Client: Which surface of the target, an HTH cro/C1-type domain-containing protein, does this antibody Fv cover?

Consultant: A largely helical patch with adjoining loops, rich in charged side chains. Every structure and outcome here is predicted, and none is measured.

Client: The target sequence is: MAIRISLDEVMERSGVSVSGLAERIGITAANLSILKNNRARAVRFSTLSAICRELGCQPGDLLRFVPDAEGPQVGGAEDGD

The starting binder is: VH: EVQLVESGGGLVKPGGSLRLSCAASGFTLSEHHMSWVRQTPEKRLEWVATIIAYGLTRYFPDSVQGRFTISRDNAKNSLYLQMNSLRAEDTAVYYCARIYYRGFESYFDSWGQGTTVTVSS VL: DIVMTQTPLSLSVTPGQPASISCKSSQSLVSSRGRNYLNWYLQKPGQSPQLLIYLASKRASGVPDRFSGSGSGTDFTLKISRVEAEDVGVYYCLQTLRMTTTFGGGTKVEIK

Computed backbone of the complex, before any changes:
């Protein structure tokens, strides 16, 4: 799988914490951390939409096709409640 | 074409208040991060406020934190800077600026002509 | 706050000669993913600032290739290989590592 998740860098630049963003978008900090650390195998459109609204970005700022990048990591998880 | 037009500058005494306006045309203002940047008489550029696209999160430097507020009115496609407890060091030309923010690219891509604020007794 | 220090404060350059401007930051501008969030702007007389370089080394659209940016971490350089009359103005570096962005003090470039 060659989809790279760039949430970590977007959060870094925005100065938001994992716990703070997770609370605002209504998911657990653990699930957001999986997404932030590029370990998620899936993301709900509702979660993606909430992140984009909170960070002022587009889905394409968070998701990038990289032909030679690593796929999902072993034990990756969907984002969630 | 993109245009940003600032207004509301003027002369004000220390401790006073002033509200700057920025009318945007050629684009939807709420879809972009928007900033105020000021240029001092010494020609230094200082960022003073940002409001993020789509939402209400705002950022300020320590020098104006608690004294300045940034807001927008989506219906009027306008950005505002409320400045309270003004000090002599707030004297500057205030620019409204749009931020291009896509992927890992982030920069001011459009600026207005500026409006002058003078804080003097 | 991340403090940005530019040197020199001014340059007087013979047309066709190179120029070099230094920008130093009080903290590393490298993100966790290795990107250097440093931009260069030029403000020509009577105009608002215009982007020259972003991400330390990438030229903005329409910027001549005589402009180049380099550096990493805390030390950055803007070079103009051959200064032309249209290059006069004040050059600013700007960190965008954080939304709480800060500018360098500016470098005035003149033709002598």
């Amino acid at each position: 799988m060659a989809i790279r998740i760039s949430l970590d860098e977007v959060m870094e630049r925005s100065g938001v914490s994992v716990s703070g963003l997770a609370e605002r978008i209504g998911i657990t900090a653990a699930n957001l951390s999986i997404l932030k650390n590029n370990r998620a195998r899936a993301v709900r459109f509702s979660t993606l939409s909430a992140i984009c609204r909170e960070l002022g970005c587009q889905p394409g700022d968070l998701l990038r096709f990289v032909p030679d990048a690593e796929g999902p990591q072993v034990g990756g998880a969907e984002d969630g409640d | 074409e993109v245009q940003l037009v600032e207004s509301g500058g003027g002369l004000v005494k220390p401790g006073g208040s002033l509200r700057l306006s920025c009318a945007a045309s050629g684009f939807t203002l709420s879809e972009h991060h928007m900033s105020w940047v000021r240029q001092t008489p010494e020609k230094r550029l200082e960022w003073v406020a940002t409001i993020i696209a789509y939402g209400l999160t705002r950022y300020f430097p320590d020098s104006v934190q608690g004294r300045f507020t940034i807001s927008r009115d989506n219906a009027k496609n306008s950005l505002y800077l409320q400045m309270n407890s003004l000090r002599a060091e707030d004297t500057a030309v205030y620019y409204c600026a749009r931020i291009y923010y896509r992927g890992f690219e982030s920069y001011f891509d459009s600026w207005g002509q500026g409006t002058t604020v003078t804080v003097s007794s | 706050d991340i403090v940005m220090t530019q040197t020199p404060l001014s340059l007087s350059v013979t047309p066709g000669q190179p120029a070099s401007i230094s920008c130093k930051s009080s903290q590393s501008l490298v993100s966790s993913r290795g990107r250097n969030y440093l931009n260069w702007y030029l403000q020509k007389p009577g105009q608002s600032p215009q982007l020259l370089i972003y991400l330390a080394s990438k030229r903005a659209s329409g910027v001549p290739d005589r402009f180049s940016g380099s550096g990493s971490g805390t030390d950055f350089t803007l070079k103009i290989s051959r200064v032309e009359a249209e290059d006069v103005g004040v050059y600013y570096c700007l960190q965008t590592l954080r939304m709480t962005t800060t500018f360098g003090g500016g470098t005035k470039v003149e033709i002598k």

Consultant: Numbering runs sequentially along each chain. Residues marked heavy or light are the binder's, and the rest are the target's. Each candidate is compared with the template, the best design so far.

Client: The first candidate changes heavy Tyr54 to Arg, light Arg33 to Leu and light Arg35 to Phe. The tyrosine rests on Gly56 and hydrogen-bonds to Gln58, while the arginines form salt bridges with Asp8 and Glu9 respectively. Is predicted binding better or worse?

Consultant: Far worse, with no reliable pose. Stripping positive charge from beside those acids may contribute, but the substitutions can't be judged separately.

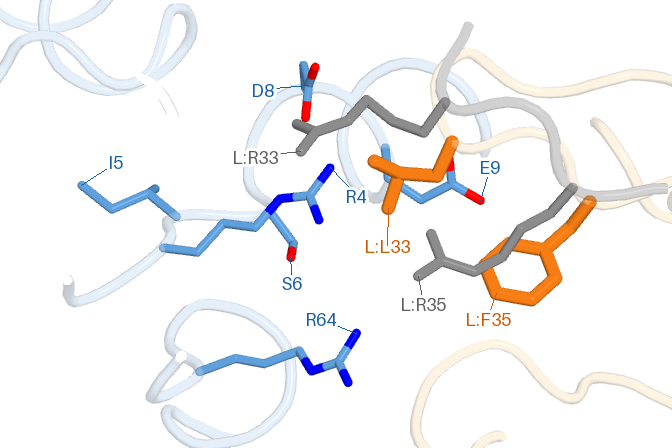
Light Arg33 to Leu and light Arg35 to Phe near Asp8 and Glu9, with old side chains gray, new ones orange and target residues blue. These views use one predicted model apiece and draw its polar contacts as dashes; the description keeps to bonds found in a majority of the models.

Client: Next come heavy Ala53 to Asp, heavy Tyr59 to Leu and light Arg33 to Glu. The old residues touch Gly56, Ser14 and the Asp8–Glu9 pair respectively. True or false: predicted binding falls below the template's.

Consultant: True, far below, and the model can't place the binder with confidence. The new glutamate might repel Asp8 and Glu9, though either heavy substitution could also matter.

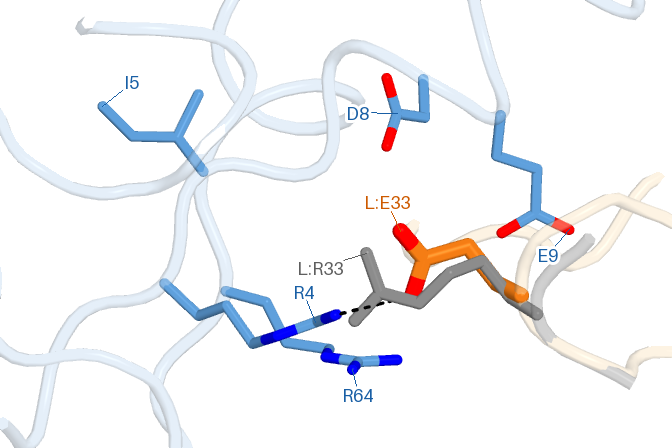
Light Arg33 to Glu near Arg4, Asp8 and Glu9.

Client: Heavy Tyr101 only grazes Val10, Arg13 and their surroundings. Tighter or looser after heavy Tyr101 to Met?

Consultant: Looser, by prediction. Methionine does pack against Arg13, but a flexible chain may fill this space less well than a flat ring.

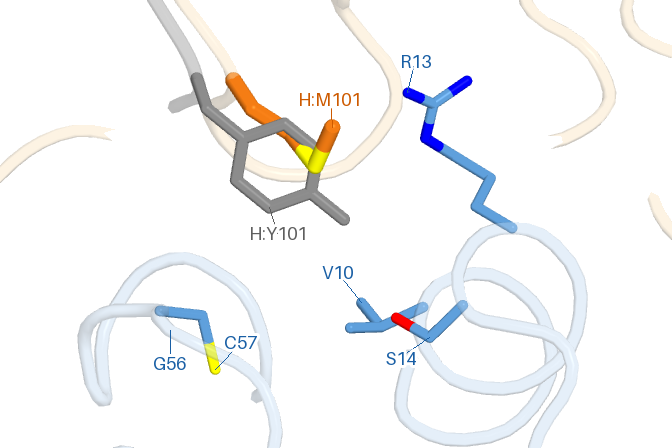
Heavy Tyr101 to Met beside Val10 and Arg13.

Client: Light Arg33 pairs with Asp8 and leans on Glu9, but also lies near the positive Arg4. Does light Arg33 to Gly weaken binding?

Consultant: No, predicted binding looks unaffected, and the template stays. Glycine hardly reaches Glu9, light Arg35 stops packing there, and heavy Phe104 picks up Arg64. Relief from Arg4's repulsion may offset the lost salt bridge.

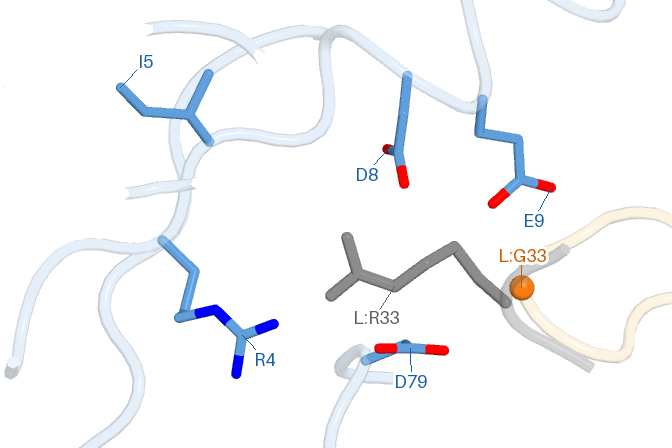
Light Arg33 to Gly near Arg4, Asp8 and Glu9.

Client: Assume light Arg35 to Asn, at a residue that packs against Glu9 and forms a salt bridge with it. Is binding predicted to drop?

Consultant: Yes, steeply, and no dependable pose emerges. Short, neutral asparagine can't replace that charge pairing, which suggests this arginine anchors the interface. Its loss could also explain the first candidate.

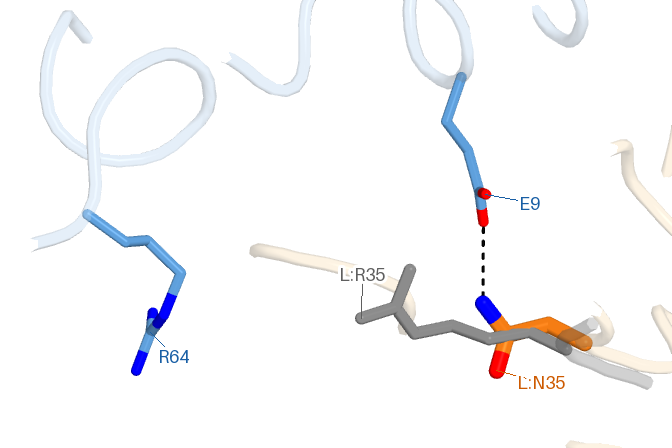
Light Arg35 to Asn near Glu9 and Arg64.

Client: I'm considering ordering light Thr96 to Gln. The threonine hydrogen-bonds to Arg13 through its backbone. Better or worse?

Consultant: Neither; it's predicted to be about the same, so the template stands. The bond survives, as one made by the backbone can. Heavy Tyr54 gains a backbone bond to Arg53, while light Tyr37 stops packing on Glu9.

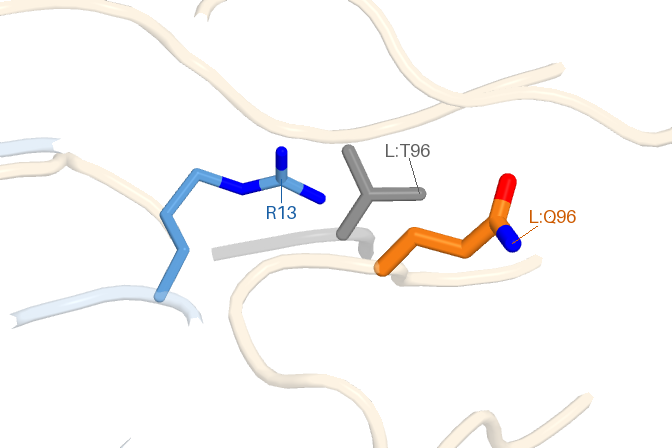
Light Thr96 to Gln beside Arg13.

Client: Heavy Tyr59 lies against Ser14 and hydrogen-bonds to its backbone. True or false: heavy Tyr59 to Leu, alone, lowers predicted binding.

Consultant: True. Leucine holds no lasting contact, and heavy Ile52 loses Leu55, although light Met99 now touches Ser14. The tyrosine's reach and hydroxyl probably both count.

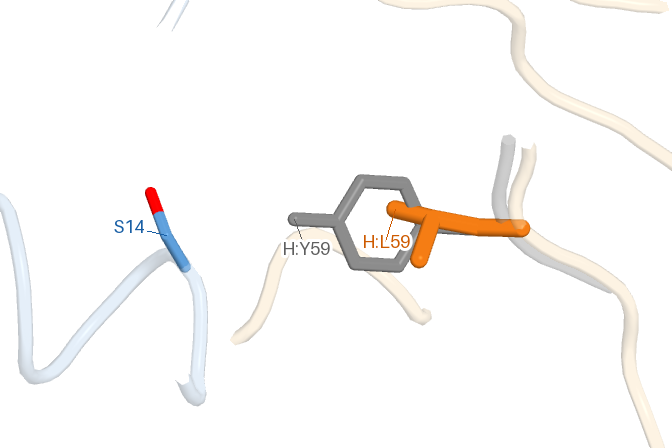
Heavy Tyr59 to Leu beside Ser14.

Client: Heavy Ile52 packs against Leu55, and light Arg98 just brushes Glu12 and Arg13. Tighter or looser after heavy Ile52 to Leu with light Arg98 to Phe?

Consultant: Tighter in the model, so this becomes the template. Leucine keeps Leu55, and phenylalanine settles against Glu12 and Arg13. Heavy Tyr54 reaches Cys57, heavy Thr57 bonds to the Glu54 backbone, and the light Leu97 backbone bonds to Arg13, though light Arg35 packs less on Glu9. A neutral ring may suit Arg13 better than another positive charge, but neither substitution is isolated.

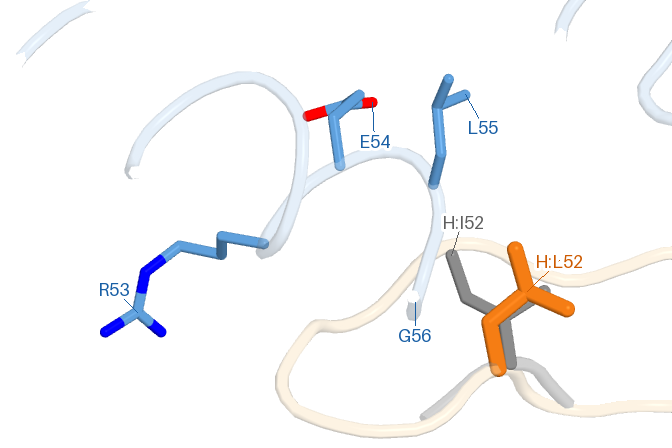
Heavy Ile52 to Leu near Glu54, Leu55 and Gly56.

Client: Now heavy Leu56 to Asp, heavy Ile99 to Tyr and heavy Tyr101 to Trp. The first two have no stable target contact, and the third skims Val10, Arg13 and nearby residues. Does this weaken binding?

Consultant: No, it's predicted to strengthen it, and all three enter the template. Tryptophan packs against Val10 and Arg13, while the other two still make no steady contact. A broader ring filling the space is plausible and fits the methionine result, but its companions could help indirectly.

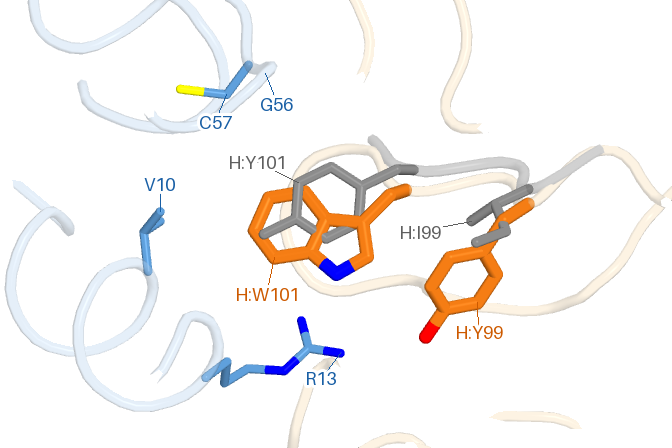
Heavy Tyr101 to Trp and heavy Ile99 to Tyr near Val10 and Arg13.

Client: Light Arg33, still near Arg4, Asp8 and Glu9, now also bonds to the Ile5 backbone. Assume light Arg33 to Lys. Is a drop predicted?

Consultant: No, binding is predicted to stay level, and the template keeps arginine. Lysine gives up the Ile5 bond but retains the Asp8 salt bridge and Glu9 packing. As with glycine, arginine seems dispensable here.

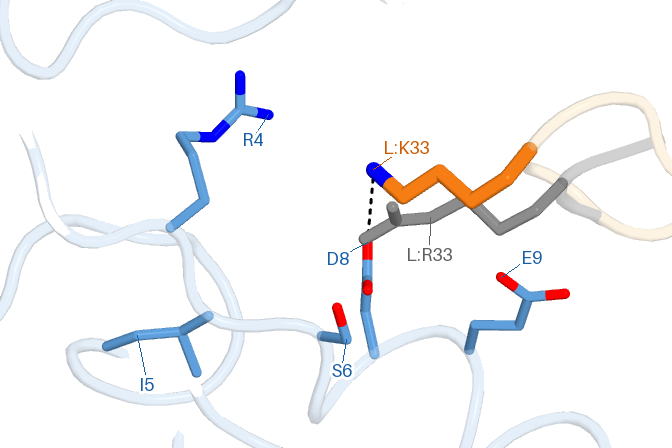
Light Arg33 to Lys near Arg4, Ile5, Asp8 and Glu9.

Client: Suppose I order light Ser32 to Thr with light Thr96 to Tyr. The serine holds Glu12 by backbone and side chain, and the threonine's backbone holds Arg13. Better or worse?

Consultant: Predicted binding is far worse. Those bonds persist, and the new tyrosine, heavy Tyr99 and light Met99 gain contacts with Arg13. However, light Leu97 and light Phe98 lose theirs, and heavy Tyr54 leaves Cys57. The ring may crowd its neighbors, though the added methyl at light 32 could share the blame.

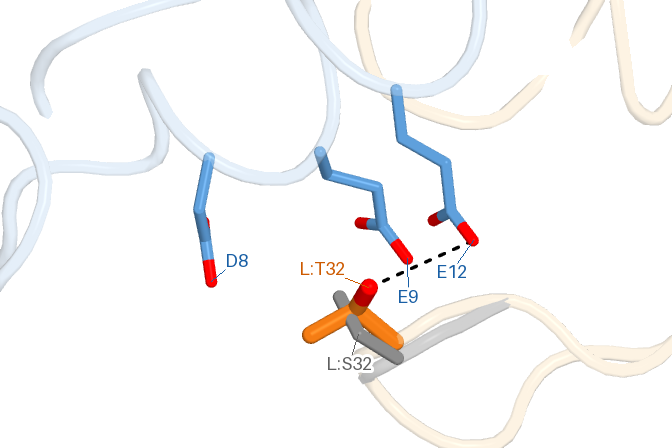
Light Ser32 to Thr near Asp8, Glu9 and Glu12.

Client: Take heavy Ala53 to Leu, heavy Gly55 to Asp and heavy Phe104 to Arg. The alanine touches Gly56, the glycine grazes Arg53, and the phenylalanine covers Ser6 and Glu9. True or false: expected binding declines.

Consultant: True, sharply, and the pose is uncertain. Crowding at Gly56, a stiffer loop without glycine, or lost aromatic packing could each be responsible.

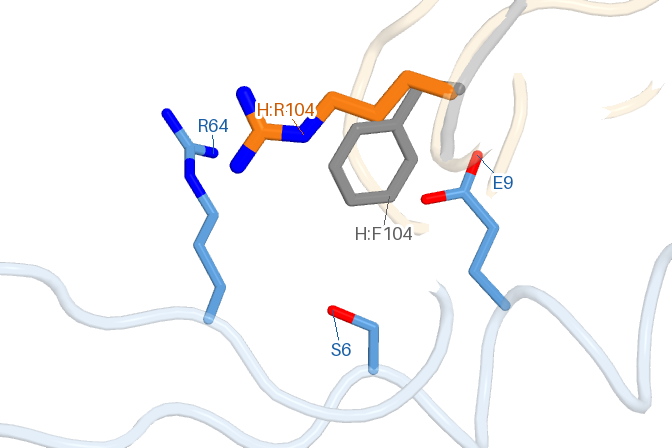
Heavy Phe104 to Arg, overlaid on the template's pose, near Ser6, Glu9 and Arg64.

Client: Heavy His33 rests on Gly56, heavy Ser106 bonds to Arg13, and light Phe98 lies against Glu12 and Arg13. Tighter or looser after heavy His33 to Leu, heavy Ser106 to Asp and light Phe98 to Glu?

Consultant: Much looser, by prediction, with no trustworthy pose. Acids near Arg13 sound attractive, but Glu12 adjoins it and may repel them. No single substitution can be blamed.

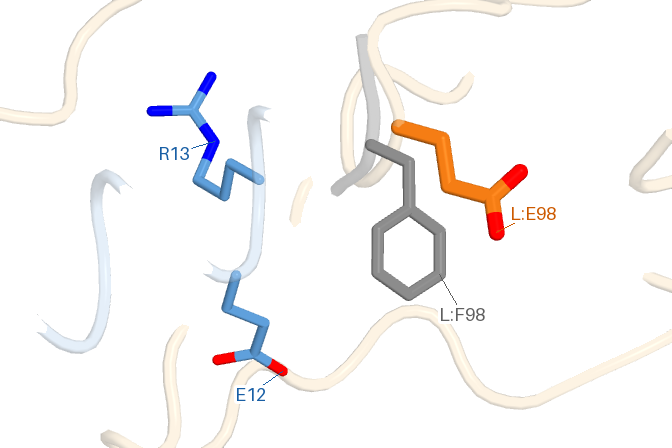
Light Phe98 to Glu beside Glu12 and Arg13.

Client: Heavy Gly103 makes a backbone hydrogen bond to Asp61. Does heavy Gly103 to His weaken binding?

Consultant: No, predicted binding strengthens, and the template takes it on. The bond remains, and heavy Arg102 now packs against Asp61. Histidine adds no contact of its own, so it may work by steadying the loop.

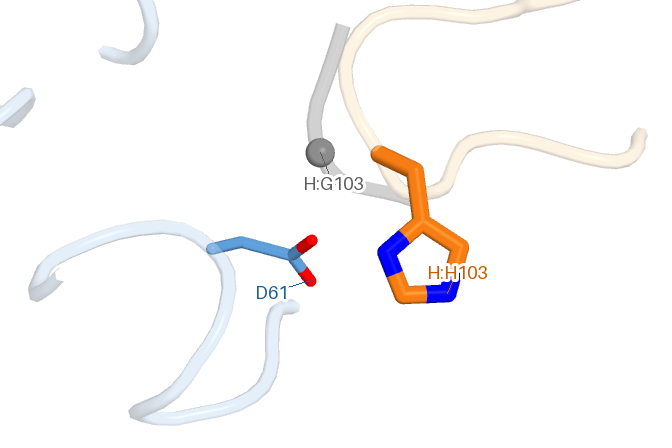
Heavy Gly103 to His beside Asp61.

Client: Assume light Thr96 to Leu, again where the backbone bonds to Arg13. Is binding predicted to drop?

Consultant: Yes. That bond holds, but heavy His103 loses Asp61, light Arg35 loses its Glu9 salt bridge, and light Ser31 stops packing on Glu9. Since glutamine is tolerated, a bulky hydrophobic group here may nudge the binder out of position.

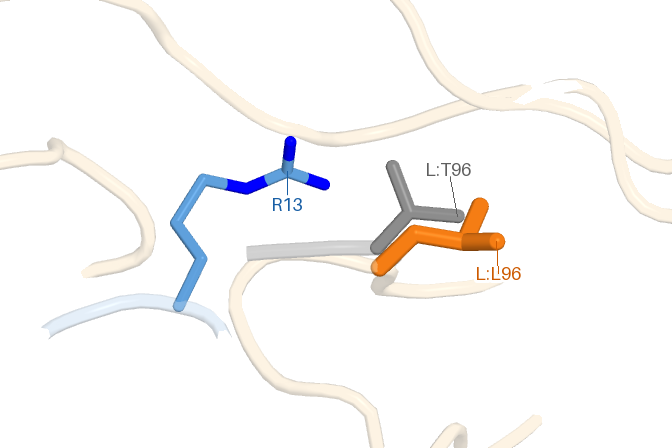
Light Thr96 to Leu beside Arg13.

Client: What about ordering light Ser31 to Asn? The serine both packs against Glu9 and hydrogen-bonds to it. Better or worse?

Consultant: Worse; predicted binding drops. Asparagine keeps the bond without the packing, and light Arg33 trades its Ile5 bond for a salt bridge with Glu9. The smaller serine probably fits more snugly.

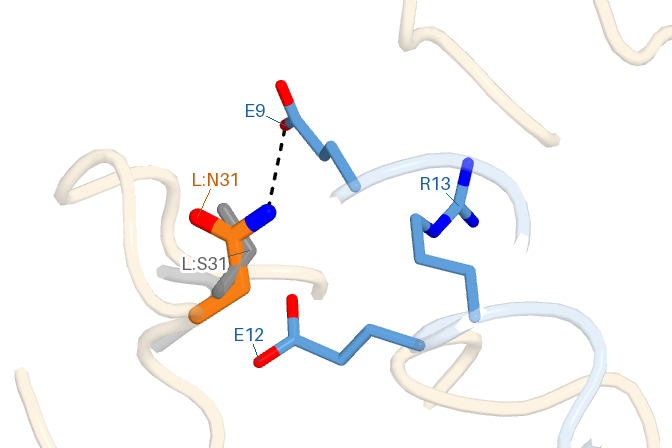
Light Ser31 to Asn near Glu9, Glu12 and Arg13.

Client: Consider heavy Leu52 to Met, heavy Tyr54 to Phe and light Arg33 to Thr. The leucine covers Leu55 and Gly56, the tyrosine touches Gly56 and Cys57 and bonds to Gln58, and the arginine engages Ile5, Asp8 and Glu9. True or false: predicted binding suffers.

Consultant: True, greatly. Methionine retains only Leu55, phenylalanine only Gly56, and threonine only Glu9, with a hydrogen bond. Heavy Thr57 also loses Glu54. Since light 33 tolerates glycine, I suspect the heavy substitutions, including the missing hydroxyl, but that is inference.

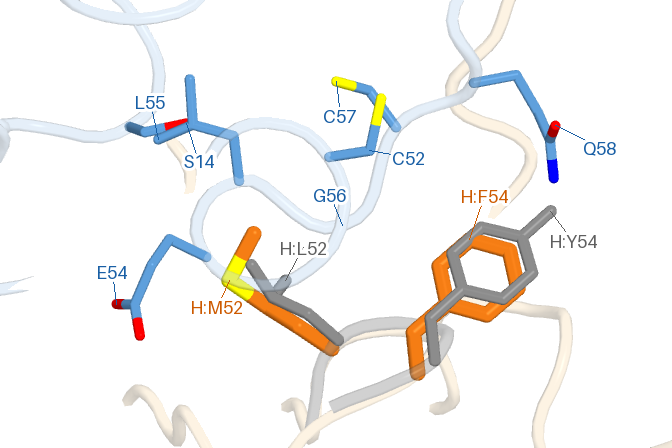
Heavy Tyr54 to Phe and heavy Leu52 to Met near Leu55, Gly56, Cys57 and Gln58.

Client: Which design is best overall?

Consultant: The one carrying heavy Leu52, Asp56, Tyr99, Trp101 and His103 with light Phe98. It is predicted to bind far better than the start, with a confidently modelled interface.

Its sequence is: VH: EVQLVESGGGLVKPGGSLRLSCAASGFTLSEHHMSWVRQTPEKRLEWVATILAYGDTRYFPDSVQGRFTISRDNAKNSLYLQMNSLRAEDTAVYYCARYYWRHFESYFDSWGQGTTVTVSS VL: DIVMTQTPLSLSVTPGQPASISCKSSQSLVSSRGRNYLNWYLQKPGQSPQLLIYLASKRASGVPDRFSGSGSGTDFTLKISRVEAEDVGVYYCLQTLFMTTTFGGGTKVEIK

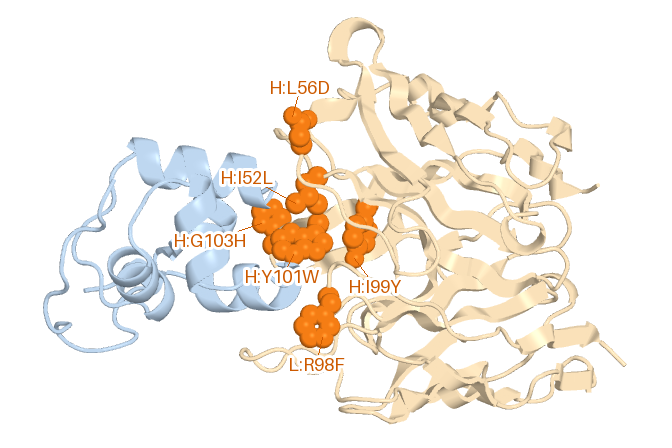
The final complex, with the target pale blue, the binder pale orange and side chains that differ from the start as orange spheres.

Client: So what does this target want from a binder?

Consultant: At Glu9, the predictions favor the long, positive light Arg35 and the small, polar light Ser31. Around Val10, Glu12 and Arg13, they favor aromatic rings at heavy 101 and light 98, though both arrive alongside other substitutions. Backbone bonds from light 96, 97 and 99 also hold Arg13, and light 96 does best with threonine or glutamine.

They also favor heavy Tyr59 at Ser14 and heavy His103 with heavy Arg102 at Asp61. Heavy Leu52 and heavy Tyr54 cover Leu55 through Gln58 and look worth keeping, on less direct evidence. Light 33 is forgiving, accepting lysine or glycine.

The predictions argue against neutralizing light Arg35, enlarging light Ser31, giving up the rings at heavy 59 or 101, and placing bulky hydrophobic groups at light 96. More tentatively, they disfavor new acids facing Asp8, Glu9 or Glu12.